Sequence changes in a nanobody modelled against molybdopterin synthase

The surface covered by the nanobody lay on the catalytic subunit of molybdopterin synthase from Pseudomonadota. It comprised a helix bearing both nonpolar and basic side chains, neighbouring loops of mixed character, and a group of largely hydrophobic strand residues. Every structure, gain, loss and neutral effect reported here was a computational estimate, not a measurement.

Target sequence: MIRVQQGKFDVGAEMAEICEGDFAVGGIASFVGVVRDTGSGPDGFMTLEHYPGMTERKLADIEQQARARWDLANVLIVHRYGKLAVGEQIVLVITASAHRDAH

Starting nanobody sequence: QVQLVESGGGLVQAGGSLRLSCAASGRTDSIDIMGWFRQAPGKERDIVAAIDVDSGDTYYADSVKGRFTISRDNAKNTVYLQMNSLKPEDTAVYYCNALSLLILGDPDAQSWGQGTQVTVSS

The two are predicted to dock like this:
Amino acid sequence: MIRVQQGKFDVGAEMAEICEGDFAVGGIASFVGVVRDTGSGPDGFMTLEHYPGMTERKLADIEQQARARWDLANVLIVHRYGKLAVGEQIVLVITASAHRDAH
Amino acid sequence: QVQLVESGGGLVQAGGSLRLSCAASGRTDSIDIMGWFRQAPGKERDIVAAIDVDSGDTYYADSVKGRFTISRDNAKNTVYLQMNSLKPEDTAVYYCNALSLLILGDPDAQSWGQGTQVTVSS
């Protein structure tokens, strides 16, 4: 599943949802990107542009390449855009598989 | 880090053409999308066109469809914006943008050029 959104996401809720009812899952890997402080201090921010439709299609291609290489039961990619403060979560990738080596 | 250098801006009469170039250097192997934005005086920066560097898929703002073409030189990490049938409304500073989807928490995930001025006289 691919979601491109301006709003925040809840990592714990998304991980619980991706695993709900899937008892064949043997491993879960997650990646969370956050906005780094690069000298502006904790009040800094970054603004990410959104390329409508294109960002979604590119992320879908990335998921398809991962599924062609690994046996993945579920994949979630949440990608944010817009004005994001230092320390905010910006991207979430969750992969679930029957094998803990895939991620 | 990615550095973006725009060139090709200038003064042109309405109905004329210009070709903008954006050369990318540095850690360019992670770039997923390159695009052009423009900002006219007193206006917000707007998307103009974009290209997926792997697939060649393109996007155009409605205001430039049929007049502008984005393309990429596969060998040189360079993106071009061919601007035809230019109108005074196209007058703006044009900025190149590069986006890397896999490193979005990093300040290097998005890079901007310094901009190149395009002025279309009536």
């Amino acid at each position: 599943m691919i979601r491109v959104q301006q709003g925040k996401f809840d990592v714990g809720a998304e991980m619980a949802e991706i695993c709900e009812g899937d008892f064949a899952v043997g491993g879960i890997a997650s990646f969370v990107g956050v906005v780094r402080d690069t000298g502006s201090g904790p009040d800094g921010f970054m603004t990410l542009e959104h390329y409508p439709g294109m960002t979604e299609r590119k992320l879908a291609d990335i998921e398809q390449q991962a599924r062609a290489r690994w046996d993945l039961a579920n994949v979630l990619i949440v990608h944010r855009y817009g004005k994001l403060a230092v320390g905010e979560q910006i991207v979430l990738v969750i992969t679930a598989s029957a094998h803990r080596d895939a991620h | 880090q990615v550095q973006l250098v725009e060139s090709g801006g200038g003064l042109v009469q309405a109905g004329g053409s210009l070709r903008l170039s954006c050369a990318a250097s540095g850690r360019t192997d992670s770039i997923d999308i390159m695009g052009w934005f423009r900002q006219a005086p007193g206006k917000e920066r707007d998307i103009v066109a974009a290209i997926d560097v792997d697939s060649g898929d393109t996007y155009y703002a409605d205001s430039v469809k049929g007049r502008f073409t984005i393309s990429r030189d596969n060998a040189k990490n360079t993106v071009y914006l061919q601007m035809n049938s230019l109108k005074p409304e196209d007058t703006a500073v044009y900025y190149c943008n590069a986006l890397s989807l896999l490193i979005l928490g990093d300040p290097d995930a998005q890079s901007w050029g310094q901009g190149t001025q395009v002025t279309v006289s009536s």

Residues were numbered sequentially along each chain, not by an antibody convention. Each candidate was made from and compared with the parent sequence, meaning the best design at that point. Changes were carried forward only where stated.

(1) The change I33K, in CDR1, had a neutral predicted effect. It replaced a branched hydrocarbon with a long, positively charged side chain. Neither the parent sequence nor the candidate could be placed reliably on the target, so there were no contacts to compare.

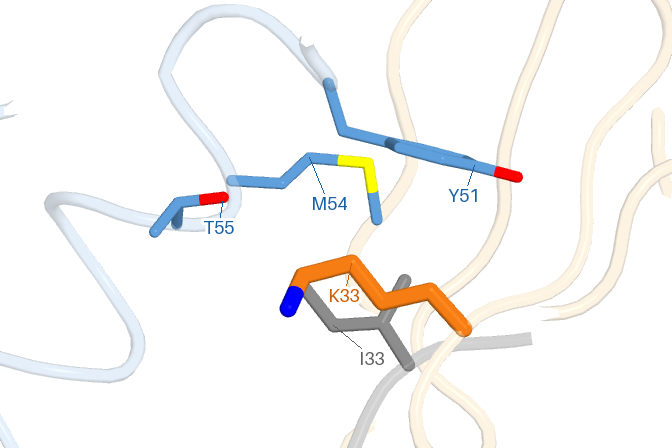
Binder change I33K with target Y51, M54 and T55, showing the old side chain in gray, the new one in orange and target residues in blue. In every panel, a dashed line is a polar contact in that particular model; the text counts only contacts that most of the models share.

(2) For D54G, in CDR2, the predicted effect was also neutral. Glycine removed a negative charge and allowed the backbone more freedom, but the position of the nanobody on the target remained uncertain.

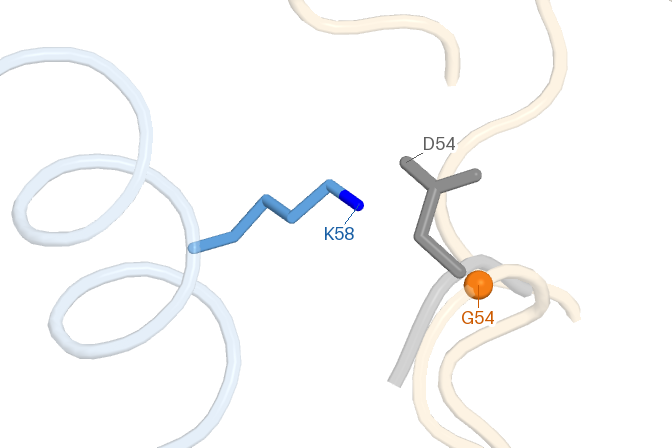
Binder change D54G with target K58.

(3) G105I, in CDR3, was predicted to be neutral. The new isoleucine rested against target I90, a nonpolar strand residue, whereas the parent sequence had no dependable placement. Although the two aliphatic side chains were chemically well matched, their contact brought no clear advantage.

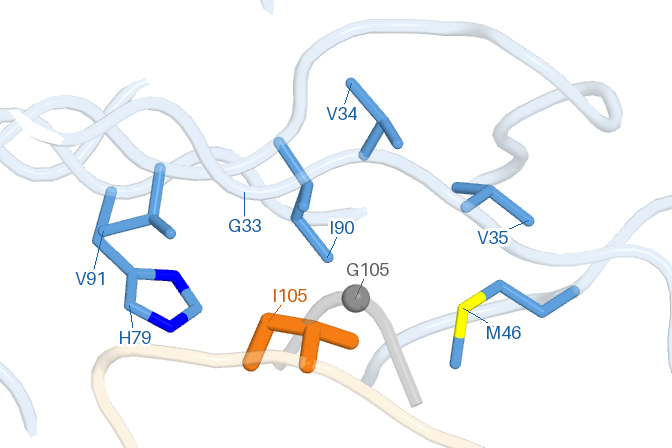
Binder change G105I with target G33, V34, V35, M46, H79, I90 and V91.

(4) The candidate carrying T58A, in CDR2, showed a neutral predicted effect. The side chain became smaller and lost its hydroxyl group. With no reliable arrangement of the complex before or after, no interface role could be assigned to it.

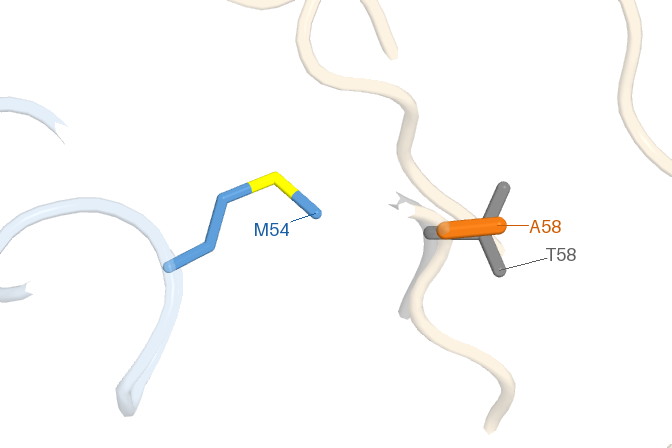
Binder change T58A with target M54.

(5) The predicted effect of I51Y, in CDR2, was neutral. Tyrosine offered an aromatic ring and a hydrogen-bonding group, yet the binding geometry stayed unresolved. The starting design remained the parent sequence.

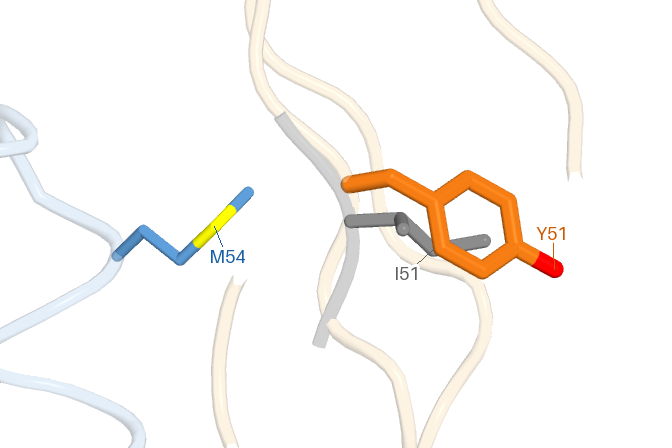
Binder change I51Y with target M54.

(6) I33F, in CDR1, had a positive predicted effect and was carried forward. The nanobody now took up a defined position, with its F33 against target Y51 in a loop and target M54, T55 and K58 on the helix. A broad, flat ring can meet an aromatic neighbour, a methionine and the hydrocarbon stem of a lysine at once. Since neither isoleucine nor lysine had settled the starting design, the shape and area of the ring probably mattered as well as its nonpolar character.

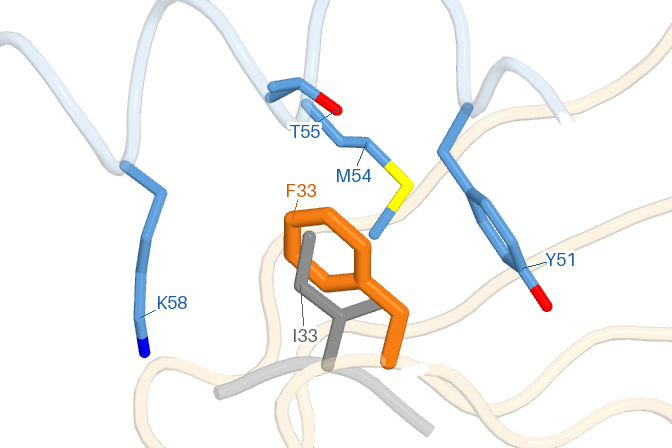
Binder change I33F with target Y51, M54, T55 and K58.

(7) With G35F, in CDR1, the predicted effect was strongly negative. Binder G35 had made only glancing contact with target Y51, and after the change the complex could no longer be modelled with confidence. The likely explanation was crowding: glycine left room for the target tyrosine, and a phenyl ring would have competed for that space.

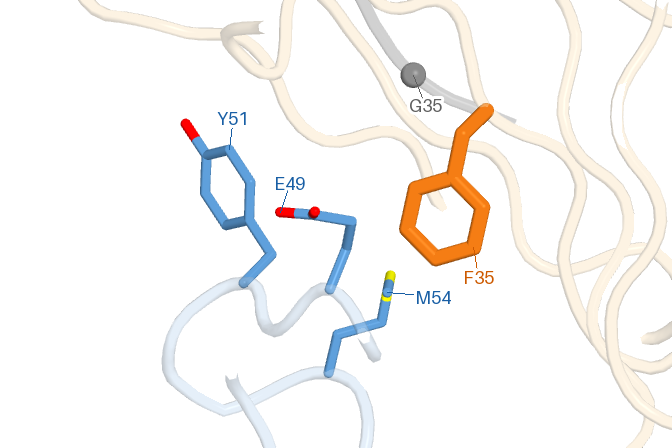
Binder change G35F with target E49, Y51 and M54.

(8) L101M, in CDR3, gave a neutral predicted effect. Leucine had lain against target K58, and methionine kept that contact while also reaching target L59. The site appeared to accept either nonpolar side chain, and the longer reach brought no evident benefit. The parent sequence kept L101.

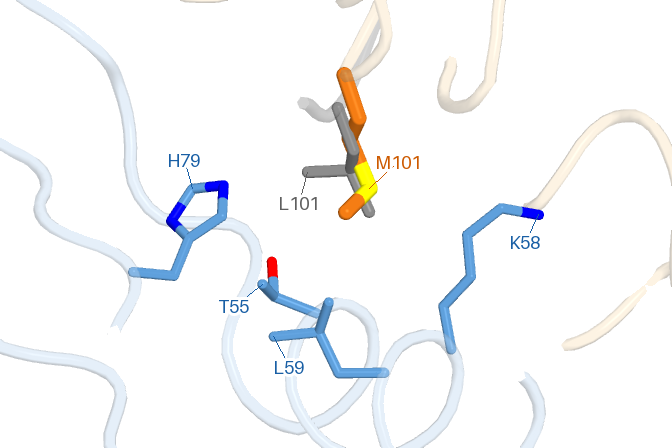
Binder change L101M with target T55, K58, L59 and H79.

(9) A positive predicted effect followed A109F, in CDR3, and this candidate became the parent sequence. Alanine had made no consistent contact, and phenylalanine only grazed target R36. Elsewhere, binder L102 gained contact with target V91 and binder Q110 with target L48, while the salt bridge from binder D32 to target K58 was lost. The ring's own contact explained little, so it may have acted indirectly, by settling CDR3 against nonpolar parts of the target.

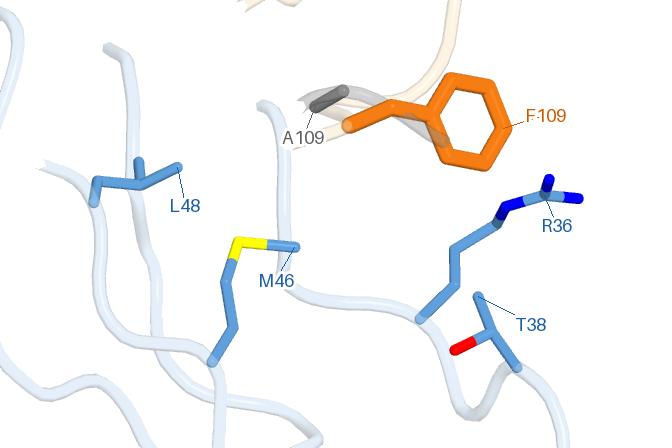
Binder change A109F with target R36, T38, M46 and L48.

(10) F33I, which restored the starting residue in CDR1, had a large negative predicted effect. Isoleucine still met target Y51 and M54 but no longer reached T55 or K58, and the backbone hydrogen bonds linking binder G35 and N97 to target Y51 disappeared. New contacts from binder L101, L102 and F109 to target L59, I62 and I90, respectively, did not compensate. This suggested that the F33 ring both engaged the helix and helped keep the target tyrosine aligned with its hydrogen-bond partners.

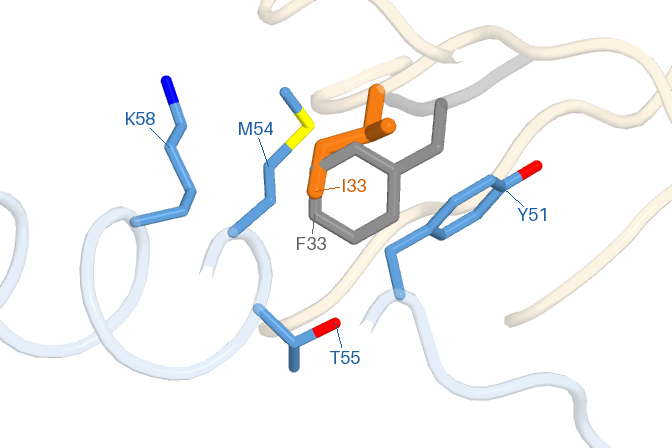
Binder change F33I with target Y51, M54, T55 and K58.

(11) The pair D32N/Y59T, in CDR1 and CDR2, was predicted to be neutral. Binder D32 had brushed target K58, whereas asparagine made no persistent contact. Binder Y59 had covered target P52 and M54, and the smaller threonine retained only M54, which binder D52 now also touched. Neither the charge at binder position 32 nor the ring at 59 seemed essential, although opposing effects of the two changes could not be excluded.

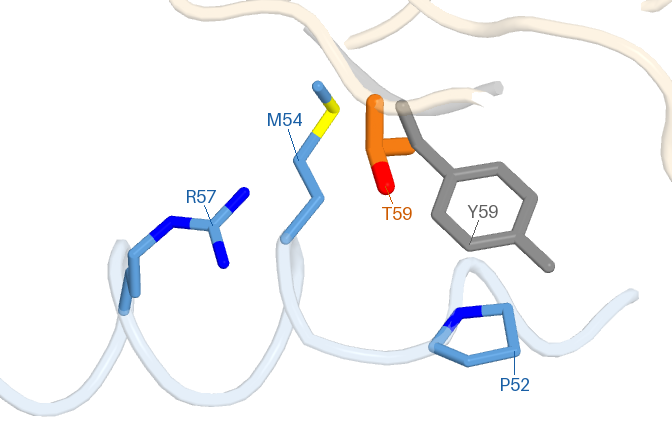
Binder change Y59T with target P52, M54 and R57.

(12) For D32I, in CDR1, the predicted effect was negative. Isoleucine made fuller contact with target K58 than aspartate had, but binder D52 lost its packing against that lysine, as did binder Q110 against target E49. Uncharged asparagine had been tolerated here, albeit alongside another change. Disturbance of neighbouring contacts by a branched, nonpolar side chain was therefore a more plausible cause than loss of charge alone.

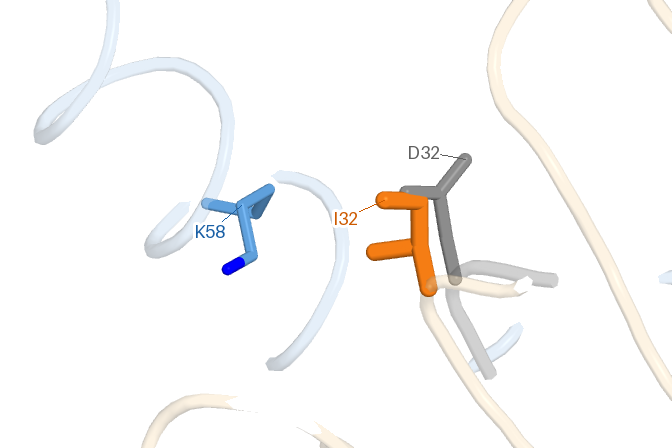
Binder change D32I with target K58.

(13) N97Q/F109V, both in CDR3, produced a negative predicted effect. Glutamine kept a hydrogen bond to target Y51, but the backbone hydrogen bonds joining that tyrosine to binder positions 97 and 35 were lost. Valine lay against target M46 and L48, in place of the light touch of phenylalanine on target R36. Binder D57 and Y59 gained contacts with target M54 and Y51, respectively, while binder A50 and Q110 lost theirs with target M54 and E49. The longer amide may have upset the fit around the tyrosine, but removal of the F109 ring could also have been responsible.

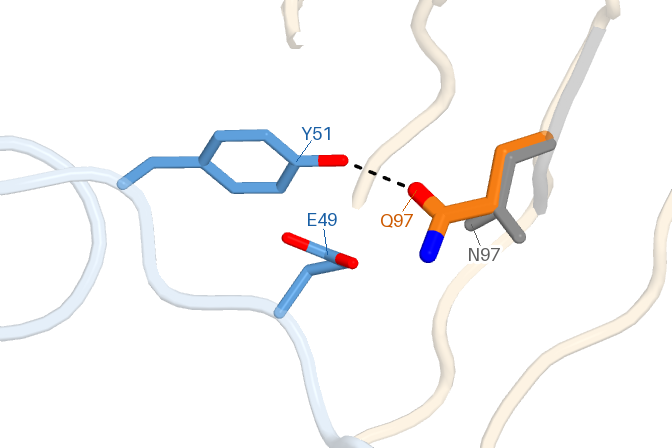
Binder change N97Q with target E49 and Y51, the old binder superimposed on the new pose.

(14) A50G/L102F, in CDR2 and CDR3, had a positive predicted effect, and both changes entered the parent sequence. Binder A50 had sat against target Y51 and M54, which glycine only skimmed. At binder position 102, phenylalanine preserved the contacts of leucine with target G33 and V91 and added target F31. An aromatic ring plausibly suited this nonpolar strand surface, and glycine may have eased the fit near the tyrosine. Neither change was tested alone, so their contributions remained unseparated.

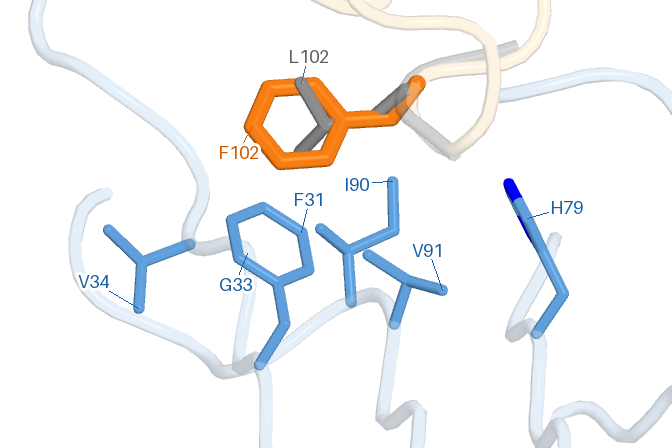
Binder change L102F with target F31, G33, V34, H79, I90 and V91.

(15) The predicted effect of F33Y/G35L, both in CDR1, was strongly negative. In the parent sequence, F33 had spanned target Y51, M54, T55 and K58, and G35 had formed a backbone hydrogen bond to target Y51. The candidate had no trustworthy placement. Its resemblance to G35F suggested that leucine had filled space needed by the target tyrosine, although a penalty from the added hydroxyl at binder position 33 was also possible.

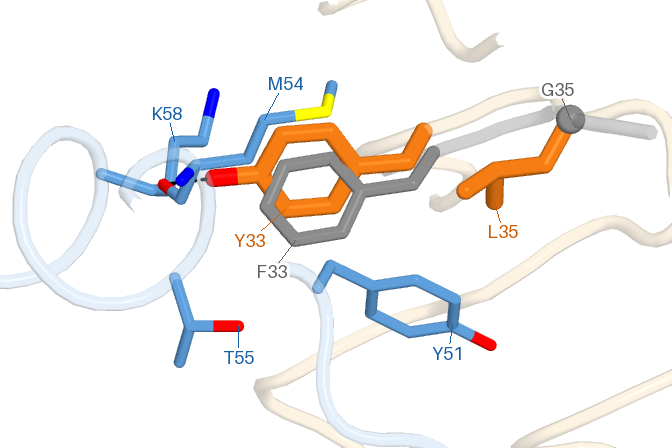
Binder changes F33Y/G35L with target Y51, M54, T55 and K58.

(16) I103G, in CDR3, showed a positive predicted effect and was retained. Isoleucine had contacted target L59, I77 and V93, whereas glycine had no stable partner. However, binder F102 now reached target L59 and I62, and binder L101 gained a backbone hydrogen bond to target H79. Contacts of binder F102 with target G33 and of framework I47 with target P52 were given up. Removing the side chain apparently gave the loop the room or flexibility to seat F102 between helix and strands, outweighing the lost hydrophobic contacts.

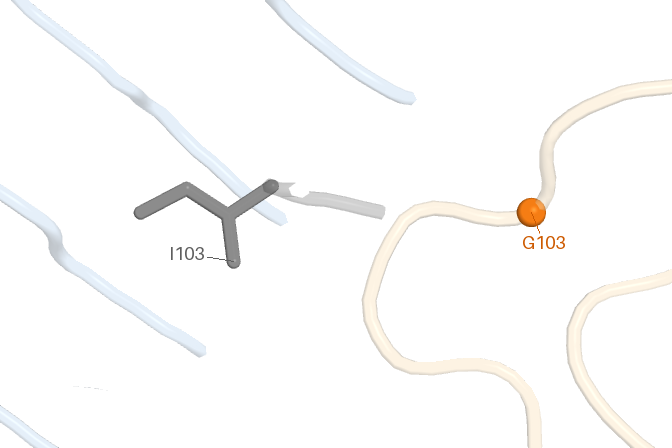
Binder change I103G, the old binder superimposed on the new pose, with no target residue near enough to be drawn.

(17) With F102Y, in CDR3, the predicted effect was negative. Phenylalanine had nestled among target F31, L59, I62, V91 and V93, and tyrosine kept only I62. Binder F109 also lost its contacts with target G33 and V91, although binder I47 regained target P52. A hydroxyl group is costly to bury without a hydrogen-bond partner, and this hydrocarbon-lined site probably offered none.

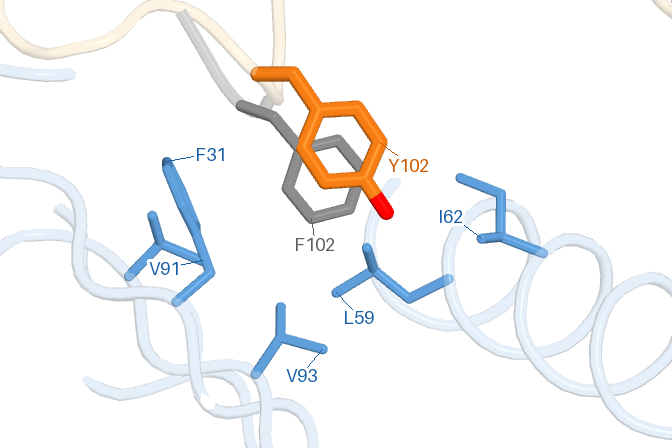
Binder change F102Y with target F31, L59, I62, V91 and V93.

The best design overall was candidate 16, which carried I33F/A50G/L102F/I103G/A109F. Relative to the starting design, the combined predicted effect was strongly positive, and the interface was modelled with moderate confidence.

Final nanobody sequence: QVQLVESGGGLVQAGGSLRLSCAASGRTDSIDFMGWFRQAPGKERDIVAGIDVDSGDTYYADSVKGRFTISRDNAKNTVYLQMNSLKPEDTAVYYCNALSLFGLGDPDFQSWGQGTQVTVSS

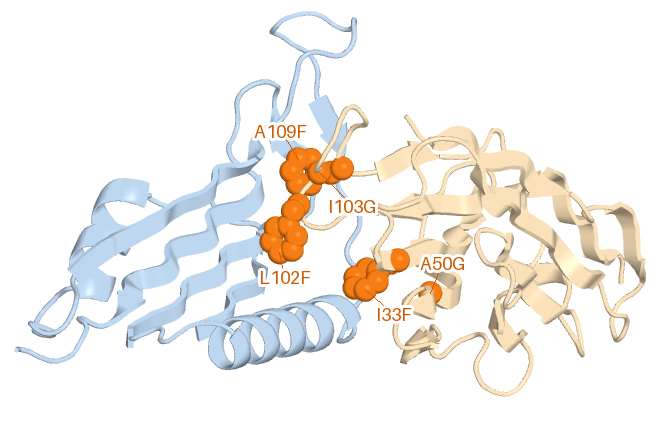
The whole final complex, with the target in pale blue, the binder in pale orange and the side chains that differ from the start as orange spheres.

Taken together, the predictions favored a binder that enclosed target Y51 without crowding it. Binder F33 bridged that tyrosine and the helix, G35 and N97 supplied hydrogen bonds, and F37, I47 and L99 provided nonpolar surroundings. Nearby, binder Y59 covered target P52 and M54. Acidic CDR2 residues complemented the basic face of the helix, with binder D52 and D54 forming salt bridges to target K58 and binder D57 to target R57, although the value of these bridges was not isolated.

At the hydrophobic site between helix and strands, the predictions favored phenylalanine at binder position 102, with glycine beside it at 103. Binder L104 met target F31, and binder F109 covered target G33, I90 and V91. Binder L101, for which methionine had been tolerated, lay against target K58 and H79. Along the edge, binder Q110 hydrogen-bonded to the backbone of target T47 and E49, and framework W112 rested against target E49.

The predictions disfavored bulky residues at binder position 35, isoleucine at 32 or 33, tyrosine at 102, and the combination N97Q/F109V. Better predicted binding went with nonpolar aromatic rings that had room to settle and with intact hydrogen bonds to target Y51, whereas added hydrophobic contact alone was no guarantee.